Client: What chemical problem does this site pose?

Consultant: The target, a Rhodobacterales NUDIX hydrolase, presents greasy strands bordered by loops and a charged helix. A binder has to cover the first while accommodating polar neighbours.

Client: Here is the target: MSLHPIRQVPLSLGTTKKHQPRSQFGAICYRRNKGRVEILLITSRGKGRWILPKGWPIAGSTPARAAAIEAYEEAGVQGRAHPLCLGIYGYKKGDLPCVVALYALEVTEMKRRFPEAGQRKRRWVTPKQAAAMVDSRELGRILERFSPELLPPADRIRLA

And the starting minibinder: NEIFRIIFAELRDYLKSLGSKKLLKRFDKLMDKVRKNDDAFTEEQFEELNDIFYEAIEDYRKQ

Folding the sequences together gives this model.
């Protein structure tokens, strides 16, 4: 096996130029249910669009850990965070171009009480259903192709 | 921006470890174009990036 461990460095937040895209980290929260892979989608607070949990970088945290924190805050899930970026998609928040880097979270626990409980709906769906439900074409393509088999072998991952 | 440079360095190292020099060259070529446009991706460039990643994993798993 020639794979090296994937390492993420805790982020030092700097100044972003006015016209450069802003970075966010999102979590592909997944589970296996009766042999089937399912992805957790949540609704956005405003228009109720189906999205993944996501948020801004957190100083002192890795990207994968930042994504896992947002998954807990927005969706009430916890689990094993994987350090590999599985895809990137763009969207606009108003006029601000944003880019979301996606990291897998293997969900081992789902809470009834969590910071944004009651503010968002949560729904477990298949990859194909997820692709049909999200607004971004490129996010849909990423989700449709998602499988735990995309993750590096366990002996090559350092979980954050 | 700094954050994406870190993420893309990690992704590049992962692609390199998968062993496809062809896909690594495609990745580097793509990233040069994105950097010249202030790290802004077009929709086609997002698609190409994600295809490179997907193809590299698929090729590795077939070995």
């Amino acid at each position: 096996m020639s794979l090296h461990p994937i390492r993420q460095v805790p982020l030092s937040l700097g100044t972003t130029k006015k016209h450069q895209p802003r970075s966010q980290f999102g979590a592909i929260c997944y589970r296996r249910n009766k042999g089937r892979v399912e992805i957790l989608l949540i609704t956005s607070r405003g228009k109720g669009r189906w999205i993944l949990p996501k948020g801004w970088p957190i100083a002192g945290s890795t990207p994968a850990r930042a994504a896992a924190i947002e998954a807990y805050e927005e969706a009430g899930v916890q689990g094993r965070a994987h350090p590999l970026c599985l895809g990137i998609y763009g969207y606009k928040k108003g006029d601000l171009p944003c880019v979301v880097a996606l990291y897998a979270l293997e969900v081992t626990e789902m809470k009834r009480r969590f910071p944004e409980a009651g503010q968002r709906k949560r729904r477990w769906v298949t990859p194909k259903q997820a692709a049909a439900m999200v607004d971004s074409r490129e996010l849909g393509r990423i989700l449709e192709r998602f499988s735990p088999e995309l993750l590096p072998p366990a002996d090559r991952i350092r979980l954050a | 921006n700094e954050i994406f440079r870190i993420i893309f360095a990690e992704l590049r190292d992962y692609l390199k470890s998968l062993g496809s020099k062809k896909l690594l060259k495609r990745f580097d070529k793509l990233m040069d174009k994105v950097r010249k446009n202030d790290d802004a991706f077009t929709e086609e460039q997002f698609e190409e990036l994600n295809d490179i990643f997907y193809e590299a994993i698929e090729d590795y798993r077939k070995q």

Consultant: Nothing here comes from an assay; all structures and effects on binding are model predictions. Each variant is compared with the parent, the best design so far, and replacement positions always refer to the binder.

Client: How would you label D to Q at position 38, A to V at 40, N to V at 50 and Y to W at 54, taken together?

Consultant: Strongly detrimental, in the prediction, with no reliable bound arrangement. The parent's N50 hydrogen-bonds to target E138 and the backbone of I88, which valine's side chain cannot do. That may matter, but the other replacements could share the blame.

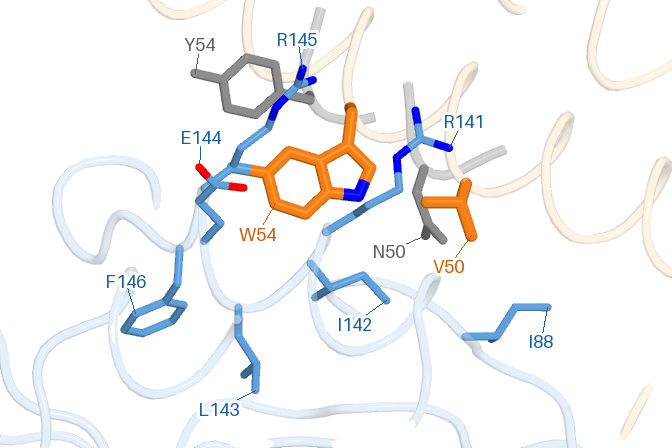
N to V at 50 and Y to W at 54 near target I88, I142 and R145, with old side chains gray, new ones orange and target residues blue. In every panel, a dashed line is a polar contact in that particular model; only those that persist from model to model count as bonds in the text.

Client: Is D to R at position 38 alone deleterious?

Consultant: No, it is predicted to be neutral. The loop aspartate rests against target H19, while arginine finds no lasting partner. That contact seems dispensable, and the parent stays.

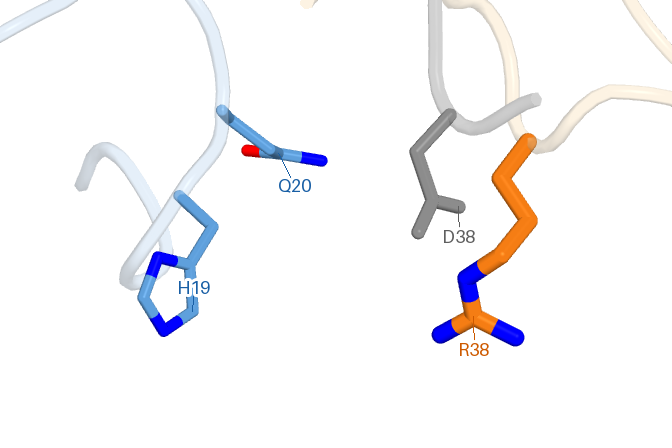
D to R at 38, with target H19 and Q20.

Client: What is your verdict on N to H at position 1, F to G at 46, Y to I at 60 and R to K at 61?

Consultant: A predicted hindrance. Binder F46 covers target I88, Y89, G90 and V99, whereas glycine only grazes I88, and binder N50 loses its bond to target E138. Stripping the ring from a greasy strand is a plausible cause, though contacts also shift at the other replaced positions.

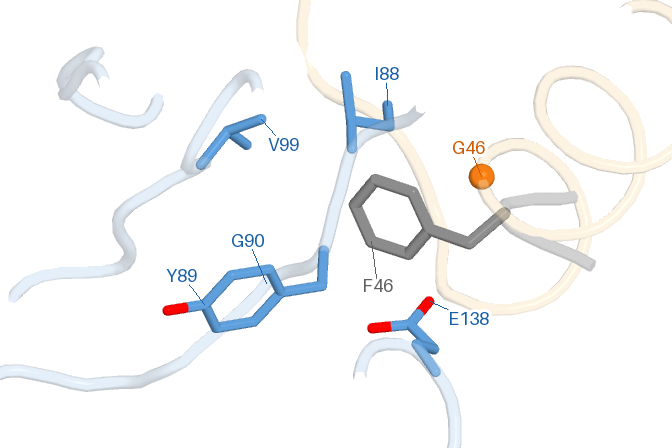
F to G at 46, with target I88, Y89, G90 and V99.

Client: With F to R at position 8, E to Q at 10, D to N at 38 and Y to F at 54, does the variant bind more tightly?

Consultant: No, about as tightly, by prediction, so the parent stays. Position 8 loses target I88, and position 10 its hydrogen bond to target Q8. Phenylalanine at 54 still lies against target R145, suggesting the hydroxyl is unnecessary there.

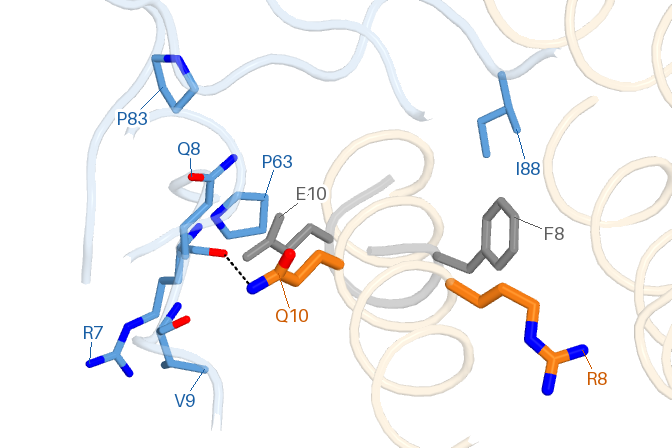
E to Q at 10 and F to R at 8, with target Q8 and I88.

Client: Can L to D at position 49 be regarded as beneficial?

Consultant: No, it is predicted to be severely detrimental, leaving no dependable complex. The leucine, in the binder's third helix, sits against target I88. Aspartate probably forces a charge into a greasy contact, and may also unsettle the helix.

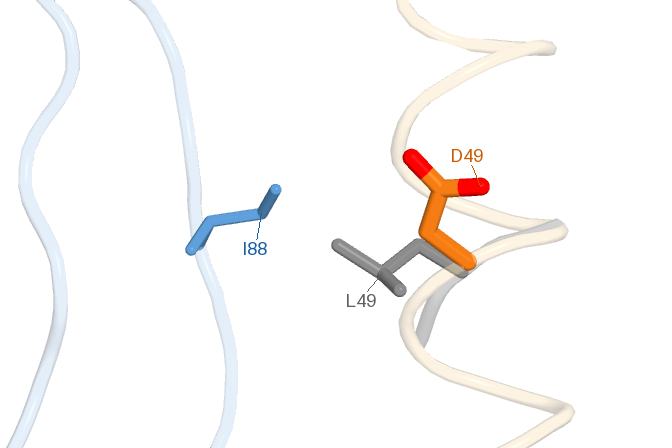
L to D at 49, with target I88.

Client: Would F to Y at position 53 give a stronger or weaker binder?

Consultant: Neither; predicted binding is comparable. The ring keeps target L86 and trades L84 for C85. The hydroxyl seems tolerated without adding anything, so it is not kept.

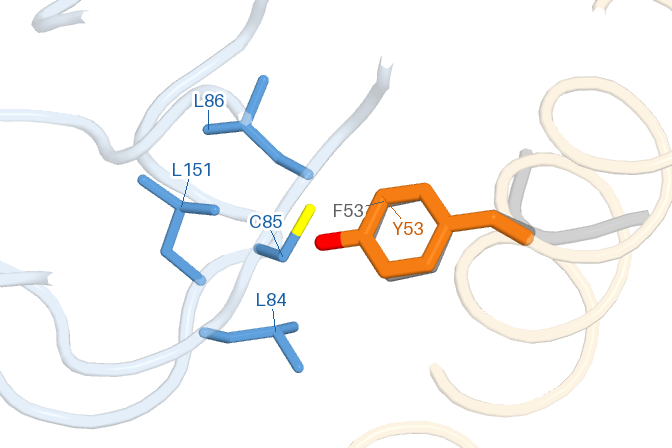
F to Y at 53, with target L84, C85 and L86.

Client: Which label fits S to E at position 17?

Consultant: Neutral, in the model, and not kept. Serine brushes target S2 and L3, and glutamate brushes H4. This first-helix position is probably too peripheral to matter.

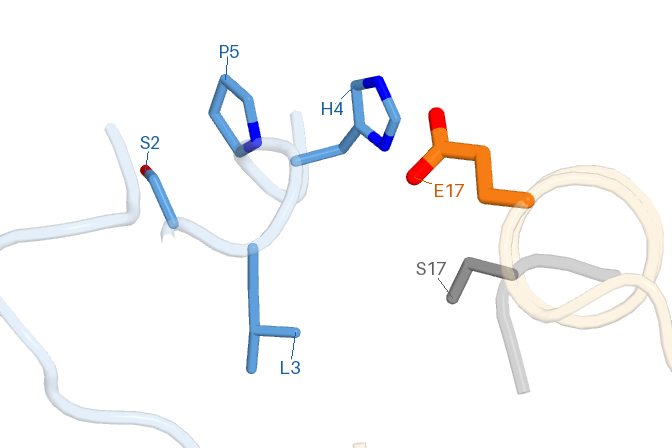
S to E at 17, with target S2, L3 and H4.

Client: Are N to M at position 1 and E to L at 2 deleterious?

Consultant: No, the pair is predicted to be advantageous and becomes the parent. Binder N1 gives up hydrogen bonds to target S23 and the backbone of P21, and both new residues touch only lightly, so these contacts don't explain the gain. In further models of this parent, binder L2 meets target L11, F25 and P57, which hints at a hydrophobic benefit.

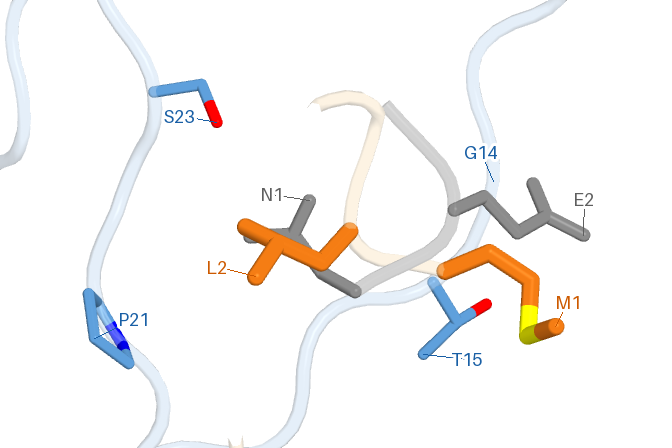
N to M at 1 and E to L at 2 near target P21 and S23, with the old binder laid onto the new pose.

Client: Is E to N at position 10 a help or a hindrance?

Consultant: Neither, really, as modelled. In this parent the glutamate only skims target R7 and Q8. Asparagine reaches target I6 and L159 and hydrogen-bonds to the backbone of A160, but extra contacts need not bring a gain, and the parent stays.

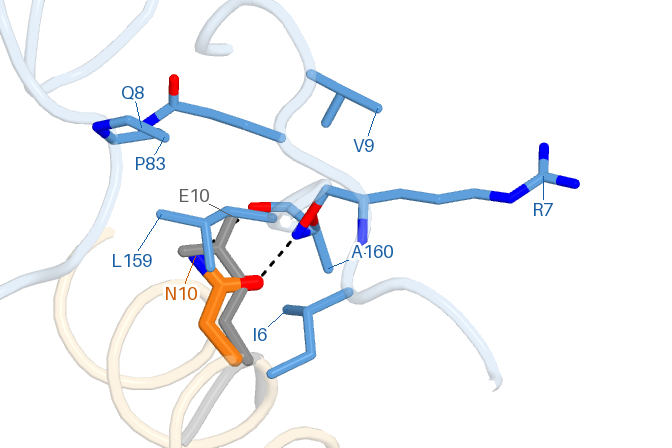
E to N at 10, with target I6, Q8, L159 and A160.

Client: Does F to M at position 4 tighten binding?

Consultant: No, it is predicted to be just as tight. The ring now scarcely reaches target S23, and methionine has no consistent partner, so there seems little to lose. Phenylalanine stays.

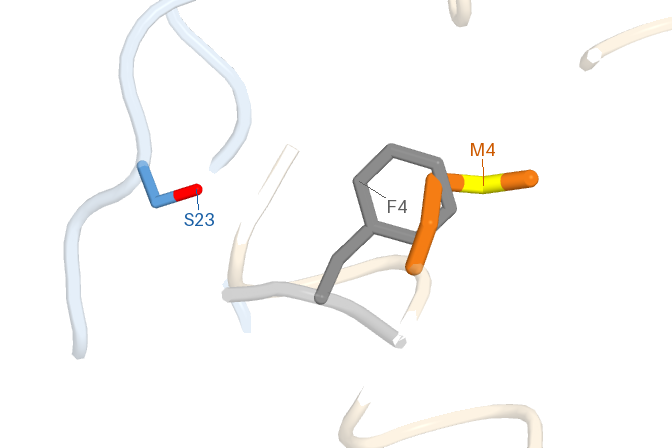
F to M at 4, with target S23.

Client: Can I to V at position 7 be considered beneficial?

Consultant: Yes, it is predicted to be, and it joins the parent. This first-helix residue keeps target C85 and exchanges F25 for A101. Elsewhere, binder F41 gains target I88, and binder E47 forms a salt bridge with target R141. Perhaps the smaller side chain lets the binder seat better.

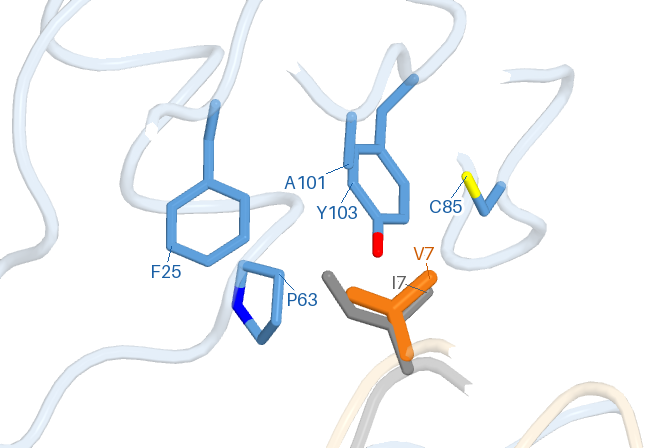
I to V at 7, with target F25, C85 and A101.

Client: Stronger or weaker with L to I at position 2, F to K at 8, Y to K at 14 and R to K at 61?

Consultant: Weaker, by prediction. Isoleucine keeps target P57 but trades L11 and F25 for L13. The lysines at 8 and 14 lose the rings' contact with target I88 and most of that with I6. Thinner hydrophobic cover may be responsible, though no single replacement is isolated.

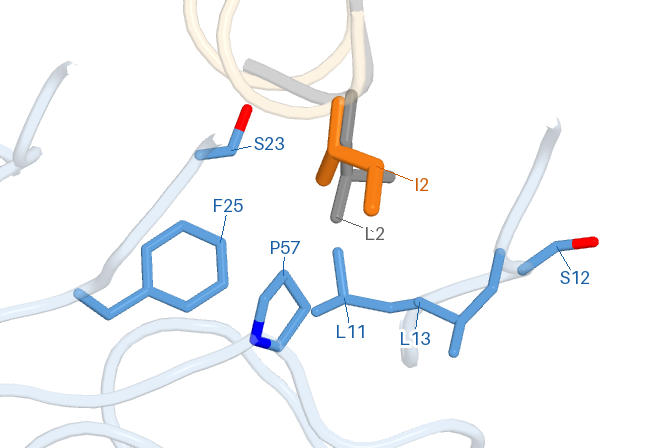
L to I at 2, with target L11, L13, F25 and P57.

Client: And your label for L to Y at position 2, Y to F at 14, F to Q at 41 and R to K at 61?

Consultant: Markedly detrimental, according to the model. Position 2 again loses target F25, glutamine at 41 leaves target I88, and the bridge from binder E47 to target R141 disappears. Lysine at 61 gains a hydrogen bond to the backbone of target E149, evidently too little to compensate.

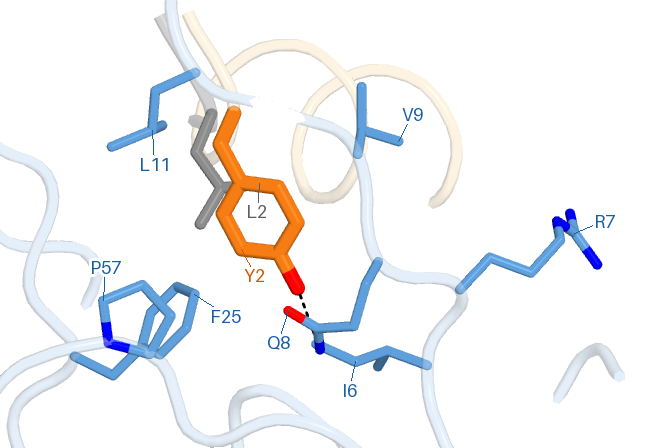
L to Y at 2, with target L11, F25 and P57.

Client: Is it deleterious to combine M to A at position 1, D to H at 38, E to N at 43 and N to W at 50?

Consultant: Yes, heavily so in the prediction, and no credible docking emerges. Tryptophan cannot easily mimic the small amide that bonds to the backbone of target I88 beside I142. Both variants replacing binder N50 lose their placement, which is suggestive, although each carries other changes.

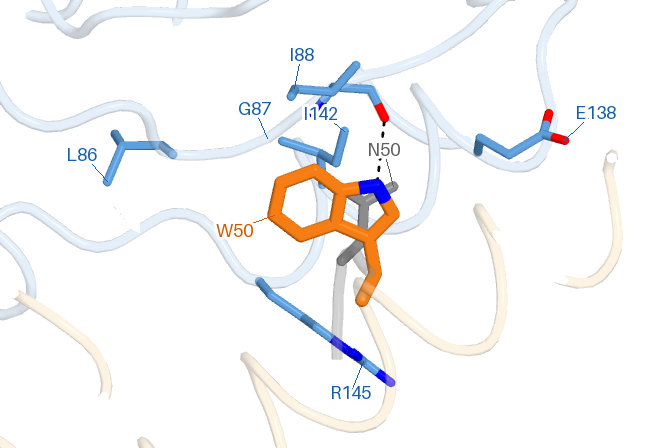
N to W at 50, with target I88, E138, I142 and R145.

Client: Your verdict on I to F at position 3, R to Q at 5, D to P at 39 and E to Y at 43?

Consultant: A large predicted hindrance. Phenylalanine reaches target P57 but loses V99 and A101. Hydrogen bonds from binder positions 3, 5 and 39 to target S23, S12 and Q20, respectively, vanish, while tyrosine gains one to R137. The ring at 3 may be too bulky, but the causes can't be separated.

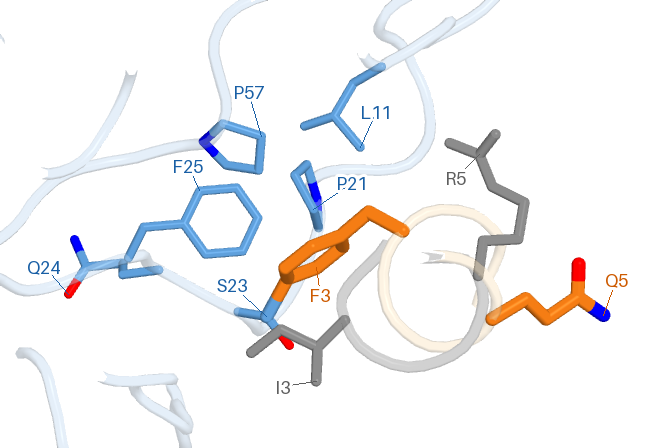
I to F at 3 and R to Q at 5 near target S23, F25 and P57, with the old binder laid onto the new pose.

Client: Is binding tighter with I to V at position 3, E to Q at 10, A to H at 40 and E to K at 47?

Consultant: Yes, tighter as predicted, and all are carried forward. Where alanine had no regular partner, histidine hydrogen-bonds to the backbone of target H19 and lies against P21 and P97. Valine retains target S23, and glutamine moves from target Q8 to L159. Lysine forfeits salt bridges to target R137 and R141, so the new loop contacts may outweigh that loss.

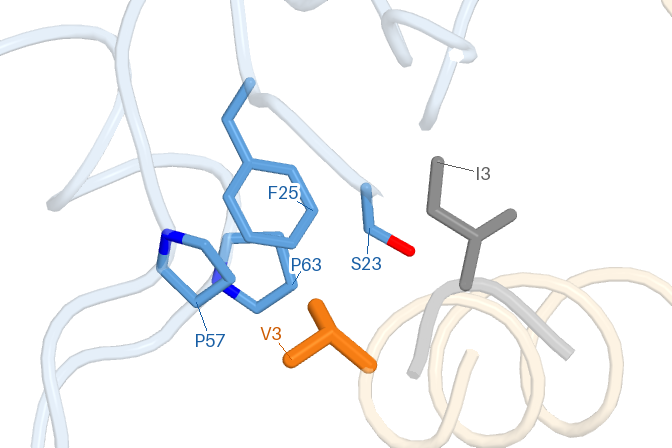
I to V at 3 near target S23, F25 and P57, with the old binder laid onto the new pose.

Client: Can F to L at position 4, F to L at 53, Y to F at 54 and I to R at 57 be regarded as beneficial?

Consultant: Yes, the set is predicted to be beneficial and is kept. Leucine at 4 gains target V99, leucine at 53 loosens from target C85, L86 and G87, and position 54 keeps its partners. Arginine leaves target L150, lies along L84 and L86, and hydrogen-bonds to the L86 backbone. Shrinking 53 may make room for it, though the credit belongs to the group.

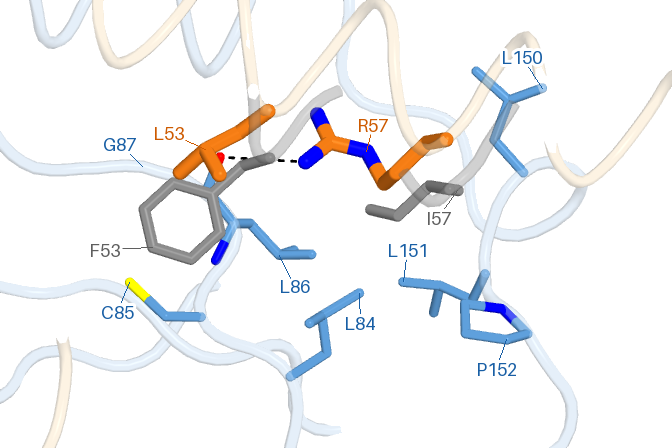
I to R at 57 and F to L at 53, with target L84, C85, L86 and L150.

Client: Which design is best overall, and what does this target want?

Consultant: That last variant, predicted to bind far better than the start: MLVLRIVFAQLRDYLKSLGSKKLLKRFDKLMDKVRKNDDHFTEEQFKELNDILFEAREDYRKQ

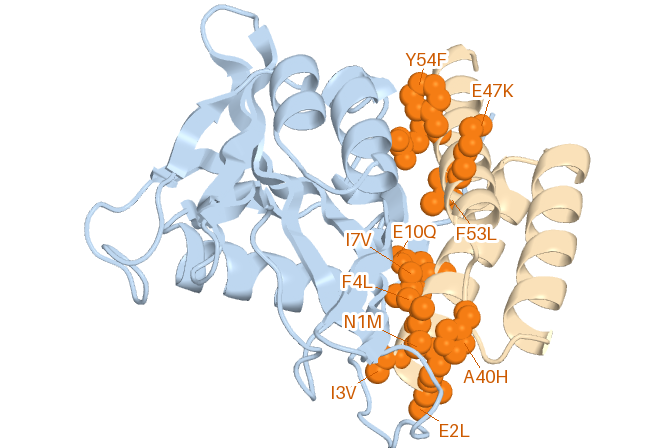
The whole final complex, with target pale blue, binder pale orange and side chains differing from the start as orange spheres.

Consultant: The predictions favor hydrophobic cover of the target strand around I88, through binder F46 and L49, with N50 supplying hydrogen bonds beside them. In the first helix they favor modest aliphatic residues at 2, 3, 4 and 7, near target F25, C85 and V99. Around the rim they favor H40 and R57 bonding to target backbone, and binder F54 and D51 against target R145, though these are never varied alone.

The clearest thing to avoid is aspartate at binder position 49. On evidence from combined replacements only, also avoid removing the ring at 46, replacing the amide at 50, or placing aromatic bulk at 2 or 3.